Interviewer: The target is a nuclear transport factor 2 family protein from Pedobacter, and the binder is a nanobody, numbered sequentially rather than by an antibody scheme.

Target sequence: MKRNLFVLLLLVVGSRALAQNTAPGGEEKAVKSAINQLFQGMLQADSALAAGAFDRGVVLQTIKTGSGNNMVQTDQLNSFLSFVARGKKGRFEERIVFTHVHIDGPLASVWTDYQFFNSGIFSHCGVNSFQLVKKEGGWKIVHLIDTRRKEPCKPQP

Starting nanobody: QVQLVESGGGSVQAGGSLRLSCAASGRDSFLLEMAWFRQAPGKERENVAVILSFLYIEYYAESVKGRFTISRDNAKNTVYLQMNSLKPEDTAVYYCAATDTDPDILTEPSSVDYWGQGTQVTVSS

A model of the two together, with the target as the first chain:
Amino acid sequence: MKRNLFVLLLLVVGSRALAQNTAPGGEEKAVKSAINQLFQGMLQADSALAAGAFDRGVVLQTIKTGSGNNMVQTDQLNSFLSFVARGKKGRFEERIVFTHVHIDGPLASVWTDYQFFNSGIFSHCGVNSFQLVKKEGGWKIVHLIDTRRKEPCKPQP
Amino acid sequence: QVQLVESGGGSVQAGGSLRLSCAASGRDSFLLEMAWFRQAPGKERENVAVILSFLYIEYYAESVKGRFTISRDNAKNTVYLQMNSLKPEDTAVYYCAATDTDPDILTEPSSVDYWGQGTQVTVSS
């Protein structure tokens, strides 16, 4: 919580979180840009654009909830990219809010709220948890795991 | 050459549950968008549920919403239909259906590329 409006006014309190609150503006923008590239690739049905956001060794996972049991589904990157390529522009829209961005040198950990829309119709919402590594070609996602549900959903701008 | 094999059908009392499975095999079958349809005696074949691969987005016919759950296990290339609170009106042959094109068309039988042979579900009063 804390970066924030009341936080700056109140940073005097000395109970501030670690020296971090957020990364330097340039790196934070670059990390967010890598994540937005994924969702732009999906929205545009552009698998090359989406692929550029990932490290080739990325682990892609979804938590599938059931009555009393949570299961992890792991998907293969190339299969996901083939699915993106079969889409239509505007069909797969994920709207996110960056809630946490933490950067330590070449590592970034990012938490987003999201709502997903299929051809403009609400489908589901949840949280994305990203791990990224800074490589020569920029920040690349090395792990993505999400939750999904119909409700409750966090408000979107 | 894609093959779809259903299993799990049977007879059950009203209020009961059944779980159907459909295993897909063949080249590029992991790219298939999959659905369940059913055909009651004397009626046309109708869509029951659709699931999108990789996004796991689910769509349900209004008559089954809240009672049926479609799910997918990409590692096993298998789609499931969990049917709870079954009613005599759910009596039908249930068919697994798939397309390797636009999944939005899986709501109409004429748009299905691949059909399973079907499995009978009978719900007695």
């Amino acid at each position: 919580m804390k970066r924030n409006l009341f936080v700056l006014l109140l940073l005097v309190v000395g109970s501030r979180a670690l020296a971090q609150n957020t990364a330097p503006g340039g790196e934070e923008k670059a990390v967010k840009s890598a994540i937005n590239q994924l969702f732009q690739g999906m929205l545009q049905a552009d698998s090359a654009l989406a692929a550029g956001a990932f490290d080739r060794g990325v682990v892609l996972q979804t938590i599938k909830t059931g009555s009393g049991n949570n299961m992890v589904q792991t998907d293969q990157l190339n299969s996901f990219l083939s699915f993106v390529a079969r889409g239509k522009k505007g069909r797969f829209e994920e709207r996110i809010v960056f809630t946490h961005v933490h950067i330590d040198g070449p590592l970034a950990s990012v938490w987003t709220d999201y709502q997903f829309f299929n051809s403009g119709i609400f489908s589901h919402c949840g949280v994305n948890s990203f791990q990224l590594v800074k490589k020569e070609g920029g920040w690349k996602i090395v792990h993505l795991i999400d939750t999904r549900r119909k409700e409750p959903c966090k408000p979107q701008p | 050459q894609v093959q779809l094999v259903e299993s799990g059908g049977g007879s059950v009392q009203a209020g009961g549950s059944l779980r159907l499975s459909c295993a897909a095999s063949g080249r590029d079958s992991f790219l298939l968008e999959m659905a369940w349809f059913r055909q009651a005696p004397g009626k046309e074949r109708e869509n029951v549920a659709v699931i999108l691969s990789f996004l796991y987005i689910e769509y349900y016919a209004e008559s089954v919403k809240g009672r049926f759950t479609i799910s997918r296990d990409n590692a096993k290339n298998t789609v499931y239909l969990q049917m709870n609170s079954l009613k005599p009106e759910d009596t039908a042959v249930y068919y697994c259906a798939a397309t390797d094109t636009d999944p939005d068309i899986l709501t109409e039988p004429s748009s299905v590329d691949y059909w399973g042979q079907g499995t009978q579900v009978t719900v007695s009063s």

Where is the site?

Designer: It spans a helical stretch, neighbouring strands and a loop, with the target's aromatic F80, F83, F92 and F116 bordered by its basic R86, K88 and R91. The binder's CDR2 starts against the aromatics, CDR1 beside the helix and CDR3 at the loop. Every structure here is computed, and each outcome is judged from those models rather than measured.

Interviewer: Would F54W with I57T likely compromise the binder's hold on the target?

Designer: Yes, the predicted hold weakens. In CDR2, F54 rests against the target's D75, S79, F80 and F83, and I57 against its F116, S123 and H124. The candidate has no reliable pose, so neither the larger ring nor the small polar threonine can be singled out.

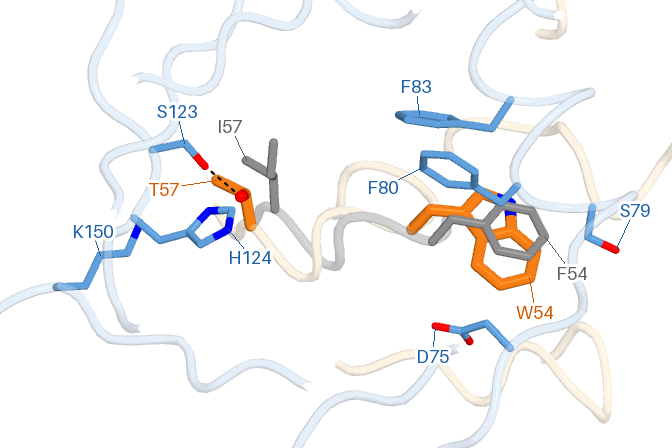
F54W and I57T near target F80, F83, S123 and H124, with old side chains gray, new ones orange and target residues blue. Only one of the repeated predictions is pictured each time, with dashes for its possible hydrogen bonds; the description keeps to bonds found in a majority of the models.

Interviewer: Does L52F with L55F weaken or strengthen the association?

Designer: It strengthens it in the prediction. Both lie in CDR2. L52 only grazes the target's R91, F92 and N118, whereas F52 presses against them and F83. F55 keeps leucine's contacts with target F83, F92 and F116 and also reaches M42 and F80. The rings probably fill this hydrophobic surface better, although binder L31 loses a backbone hydrogen bond to target R86. This candidate becomes the incumbent, the design that further mutations build on.

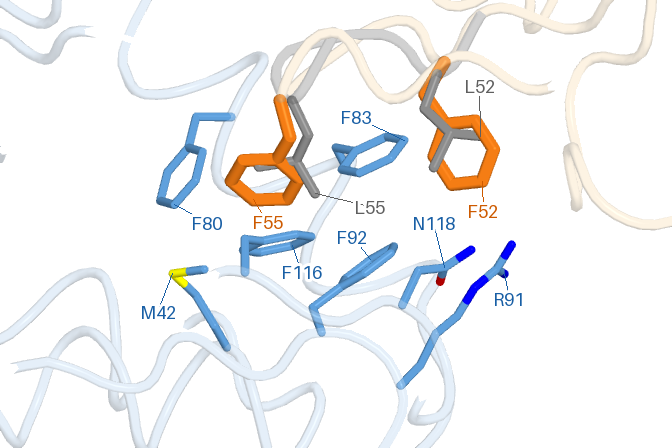
L52F and L55F among target M42, F80, F83, F92 and F116.

Interviewer: Would L32F with Y56G make a stronger or a weaker candidate?

Designer: Weaker, the models suggest. L32 in CDR1 has no consistent target contact, but Y56 in CDR2 lies against the target's T62, Q73 and R148 and hydrogen-bonds to its D75. Glycine removes that side chain and may loosen the loop, though without a dependable pose the cause stays uncertain.

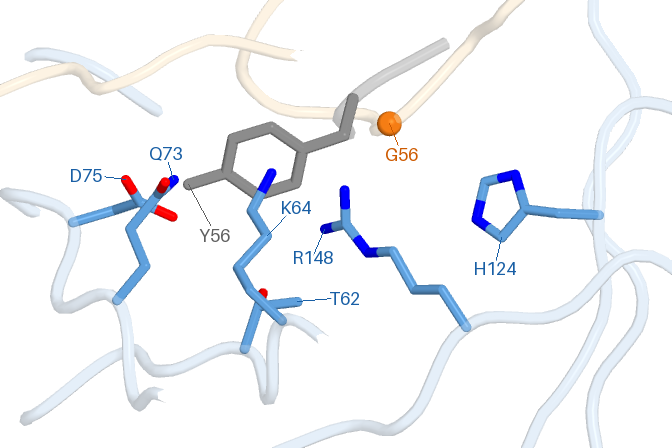
Y56G beside target T62, Q73, D75 and R148.

Interviewer: Tell me whether F54W with Y56F affects binding.

Designer: It seems to: predicted binding weakens, and no convincing pose emerges. Phenylalanine lacks the hydroxyl that Y56 can offer target D75, while tryptophan adds bulk against the target's helix. Either could be responsible.

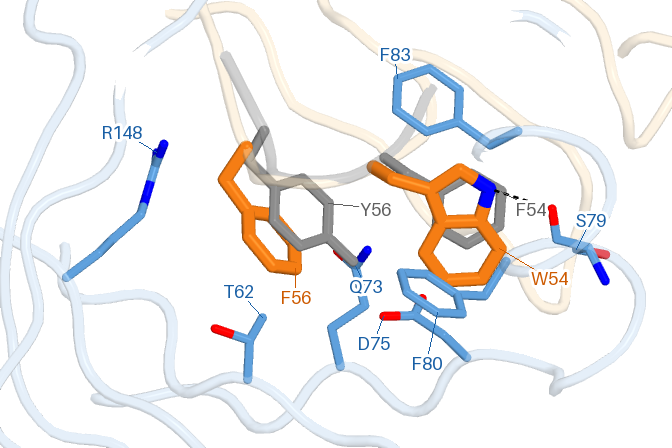
F54W and Y56F near target D75, F80, F83 and R148.

Interviewer: What verdict would you give L32F, E33A and D100K?

Designer: Very favourable; predicted binding rises sharply. In CDR1, F32 now settles against the target's F83, R86, G87 and F92, and binder F30 gains contact with target S82, F83 and R86. A33 gives up glutamate's contact with target F83 and salt bridge to R86, while position 100 in CDR3 only brushes R86 before and after. The new aromatic packing plausibly outweighs the lost bridge, but the mutations aren't tested separately. All three join the incumbent.

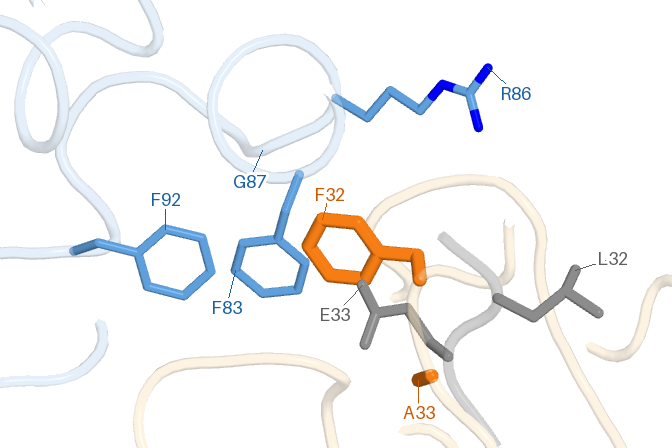
L32F and E33A by target F83, R86, G87 and F92, with the old binder laid onto the new pose.

Interviewer: Would F55W, Y56W and D104R loosen the binder's hold?

Designer: Yes, they are expected to. W55 loses contact with target F92, although W56 adds target R149 to the H124, R148 and K150 that tyrosine touches in this incumbent. In CDR3, R104 forfeits aspartate's salt bridges to target K88 and R91. A positive charge probably sits poorly beside that basic pair.

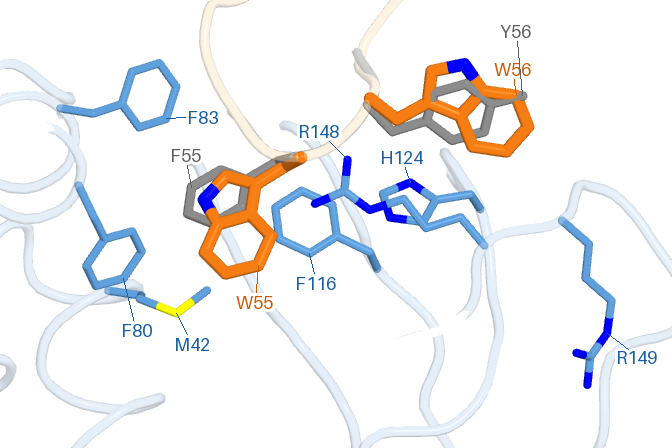
F55W and Y56W near target M42, F83, H124, R148 and R149.

Interviewer: Do F55S, D104V and I105E weaken or strengthen the association?

Designer: They greatly weaken the modelled association, leaving no trustworthy pose. Serine removes the ring from the target's aromatic patch, and valine removes the charge paired with its K88 and R91. Binder I105 only skims target R91, so an acid there may be badly placed to compensate.

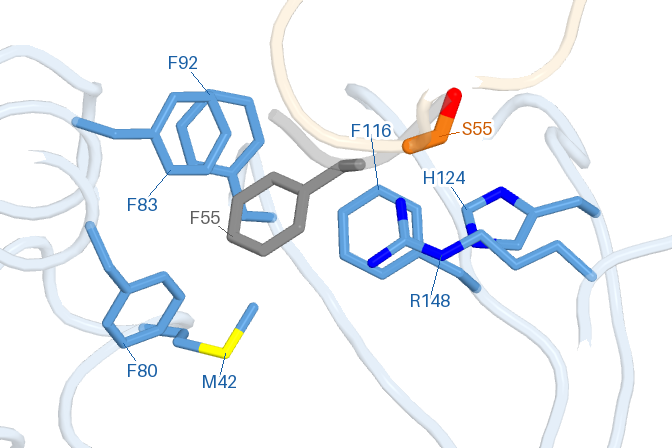
F55S amid target M42, F80, F83, F92 and F116.

Interviewer: Would D102Q with P103Y be a stronger or a weaker candidate?

Designer: Much weaker, by prediction. D102 in CDR3 nestles into the target's loop, hydrogen-bonding to the backbones of R86 and K88 and forming a salt bridge with R91. Q102 still touches R86 and K88 but loses those bonds. Y103 gains a backbone hydrogen bond to target R91, apparently too little in exchange.

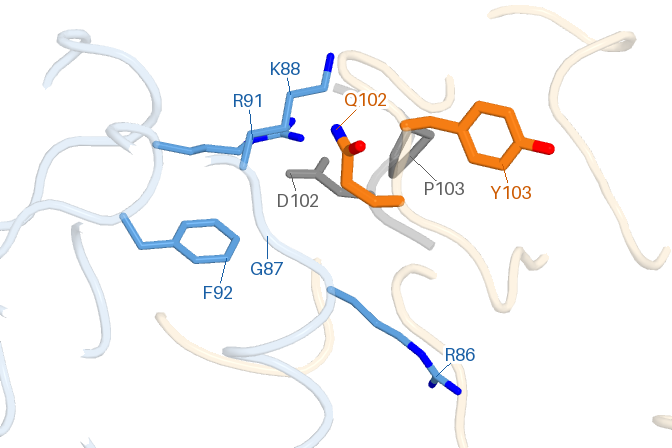
D102Q and P103Y beside target R86, G87, K88 and R91.

Interviewer: Tell me whether F32M, S53V and D102H change how the binder binds.

Designer: They seem to: computed binding falls steeply. M32 keeps target F83 and R86 but misses G87 and F92, and V53 in CDR2 has less contact with target F83 than serine does. H102 makes no lasting contact, and binder D104 loses its salt bridge to target K88, suggesting a poorer grip on that whole loop.

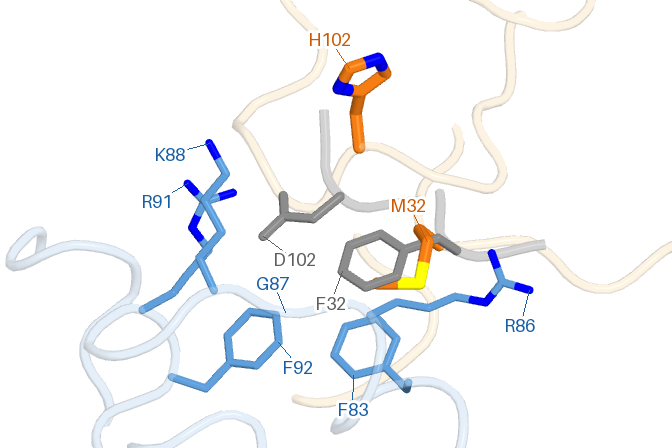
D102H and F32M near target F83, R86, K88, R91 and F92.

Interviewer: What is your verdict on F32L with D102Q?

Designer: Very unfavourable; predicted binding drops a long way. Of the target residues that F32 covers, leucine retains only F83, and Q102 has no stable contact. Both positions normally meet target R86 and G87, so the pair probably strips support from the same spot.

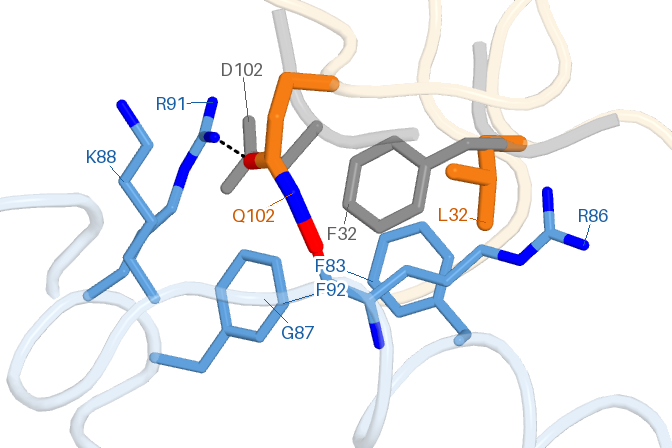
D102Q and F32L by target F83, R86, G87 and R91.

Interviewer: Would F30L, D102Q and D104E likely compromise the hold?

Designer: Yes, the modelled hold is weaker. L30 trades packing against target S82, F83 and R86 for contact with S79 and a backbone hydrogen bond to R86. This time Q102 keeps the bonds to the target's backbone, though not the salt bridge, and E104 preserves the bridges to target K88 and R91. That may be why the loss is smaller than in the earlier D102Q candidates.

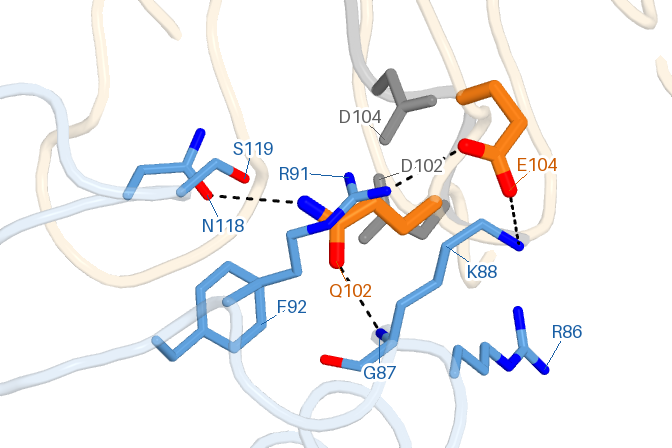
D102Q and D104E beside target R86, K88, R91 and F92.

Interviewer: Does the F30Q, F52D and F55M variant weaken or strengthen the association?

Designer: It is predicted to weaken it severely, and the binder cannot be placed with confidence. All three original rings touch target F83. Replacing them with a polar amide, an acid and a flexible chain probably dismantles much of the hydrophobic interface.

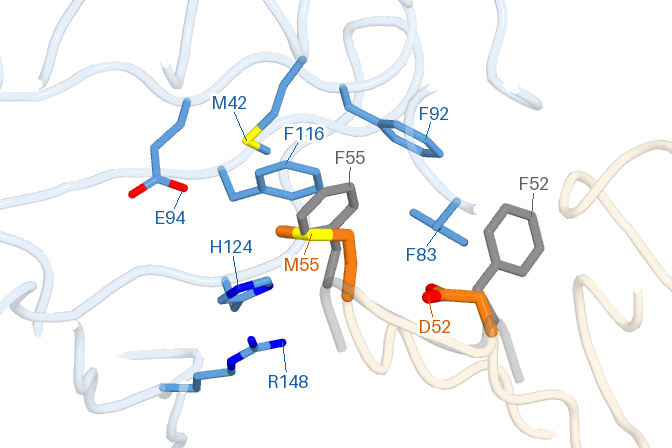
F55M and F52D near target M42, F83, F92 and F116.

Interviewer: Would Y56L, I57V and Y59V give a stronger or a weaker candidate?

Designer: Weaker, it seems from the models. All three shrink CDR2 side chains. L56 keeps target R148 but loses H124 and K150, V57 exchanges target F92 for S123, and V59 cannot make tyrosine's hydrogen bond to target N118. The smaller residues probably cover this edge of the site less well.

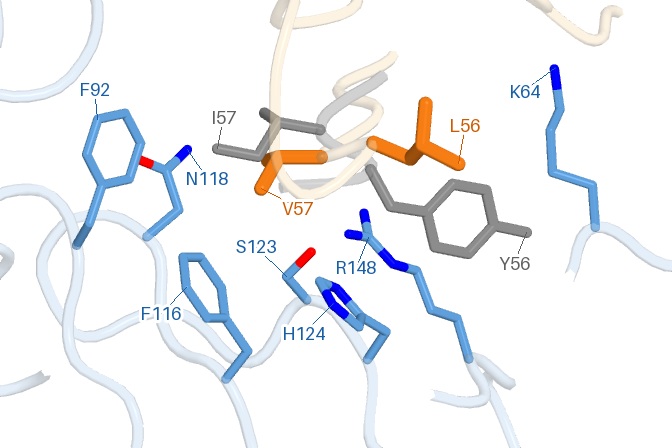
I57V and Y56L by target F92, F116, S123, H124 and R148.

Interviewer: Tell me whether F32L, F52W and F54Y affect binding.

Designer: They appear to: predicted binding is far weaker. L32 loses target G87 and F92, W52 swaps target R91 for N118, and binder Y59 no longer hydrogen-bonds to N118. Y54 keeps its packing and adds a hydrogen bond to the backbone of target F80, but that doesn't rescue the combination.

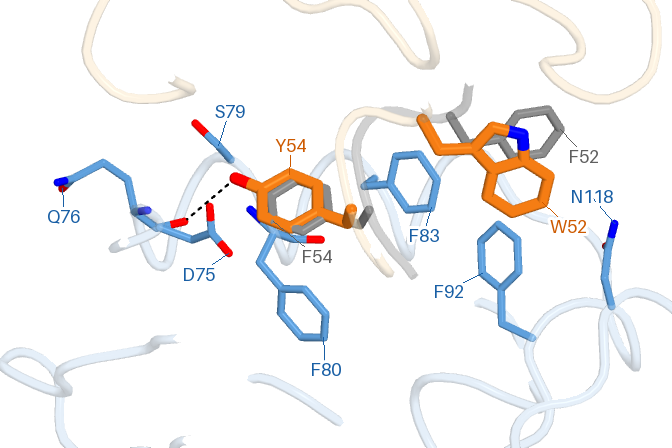
F54Y and F52W near target S79, F80, F83, F92 and N118.

Interviewer: How would you judge F30L, D102S and D104W?

Designer: Strongly unfavourable; computed binding plunges, with no credible pose. Neither serine nor tryptophan can form the aspartates' salt bridges to the target's basic loop, and leucine removes a ring from beside its helix. Those losses are a likely explanation, though their shares are unknown.

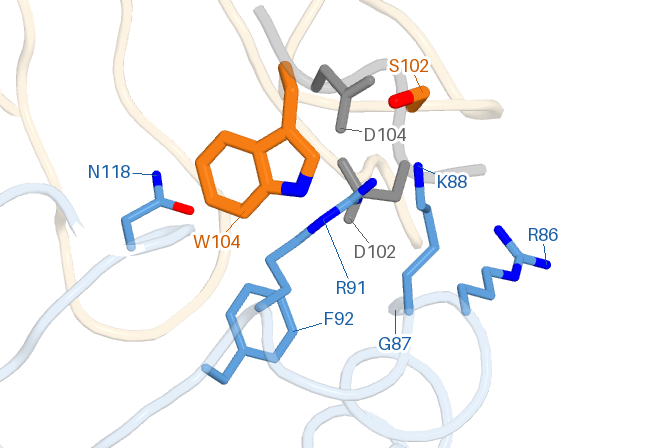
D102S and D104W beside target R86, K88 and R91.

Interviewer: Would S53I with F54W compromise the binder's hold?

Designer: Yes, and badly, according to the prediction. I53 hardly reaches target F83, while W54 retains its neighbours and adds a hydrogen bond to the backbone of target S79. Binder F55 and Y56 both lose target H124, hinting that the extra bulk shifts CDR2. The contacts alone don't explain so large a drop.

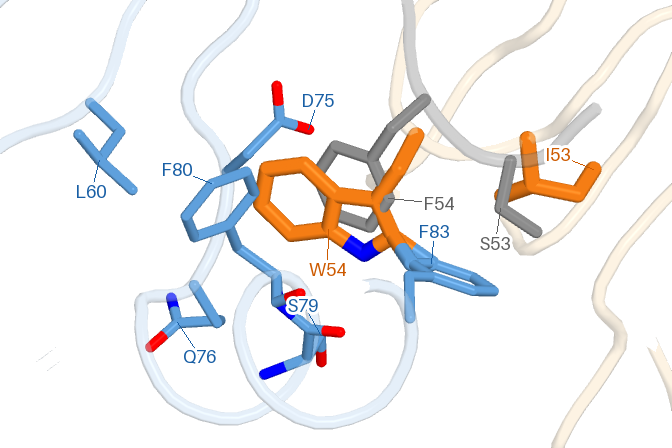
F54W and S53I near target D75, S79, F80 and F83.

Interviewer: Does F52L with F55G weaken or strengthen the association?

Designer: It weakens the predicted association greatly. L52 touches only target F92, and G55 abandons the target's M42, F80, F83, F92 and F116. Binder I57 and Y59 lose contacts too, suggesting that the rings also help seat their neighbours.

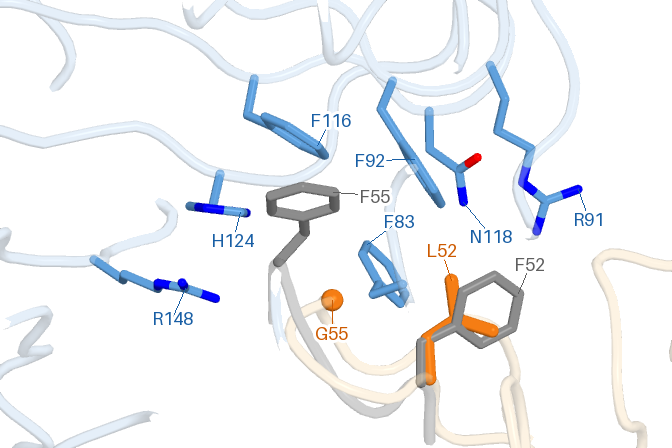
F55G and F52L by target F83, F92, F116 and R148.

Interviewer: Which design comes out best overall?

Designer: The incumbent carrying L32F, E33A, L52F, L55F and D100K. It is predicted to bind far better than the starting nanobody, with moderate confidence in the modelled interface.

Its sequence: QVQLVESGGGSVQAGGSLRLSCAASGRDSFLFAMAWFRQAPGKERENVAVIFSFFYIEYYAESVKGRFTISRDNAKNTVYLQMNSLKPEDTAVYYCAATKTDPDILTEPSSVDYWGQGTQVTVSS

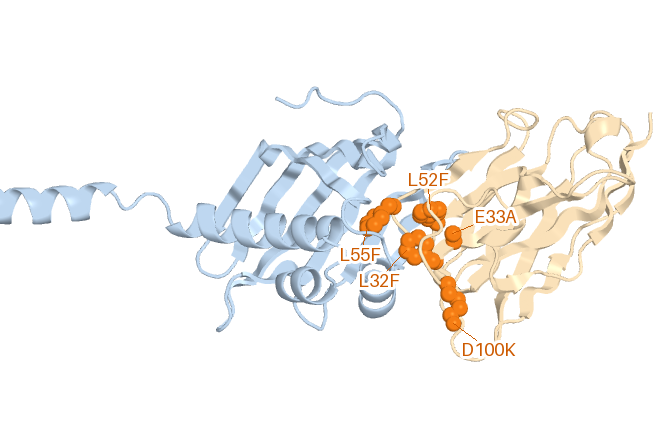
The whole complex, with the target pale blue, the binder pale orange and the side chains changed from the start as orange spheres.

Interviewer: What does this target want from a binder?

Designer: The predictions favour phenylalanines gathered around the target's F83: binder positions 30 and 32 from CDR1, and 52, 54 and 55 from CDR2. Around them they favour a small S53, with Y56, I57 and Y59 covering the neighbouring strands. In CDR3 they favour acids at 102 and 104 facing target K88 and R91, with D102 also bonding to the target's backbone. Placement seems to matter more than overall charge, since the best design does without the acids at 33 and 100.

They argue against shrinking the aromatic side chains, making them polar, or removing the charges at 102 and 104. Bigger rings show no benefit either, as every candidate with a new tryptophan fares worse. Because the mutations come in groups, these preferences are firmer for the aromatic cluster and the acidic pair than for any single residue.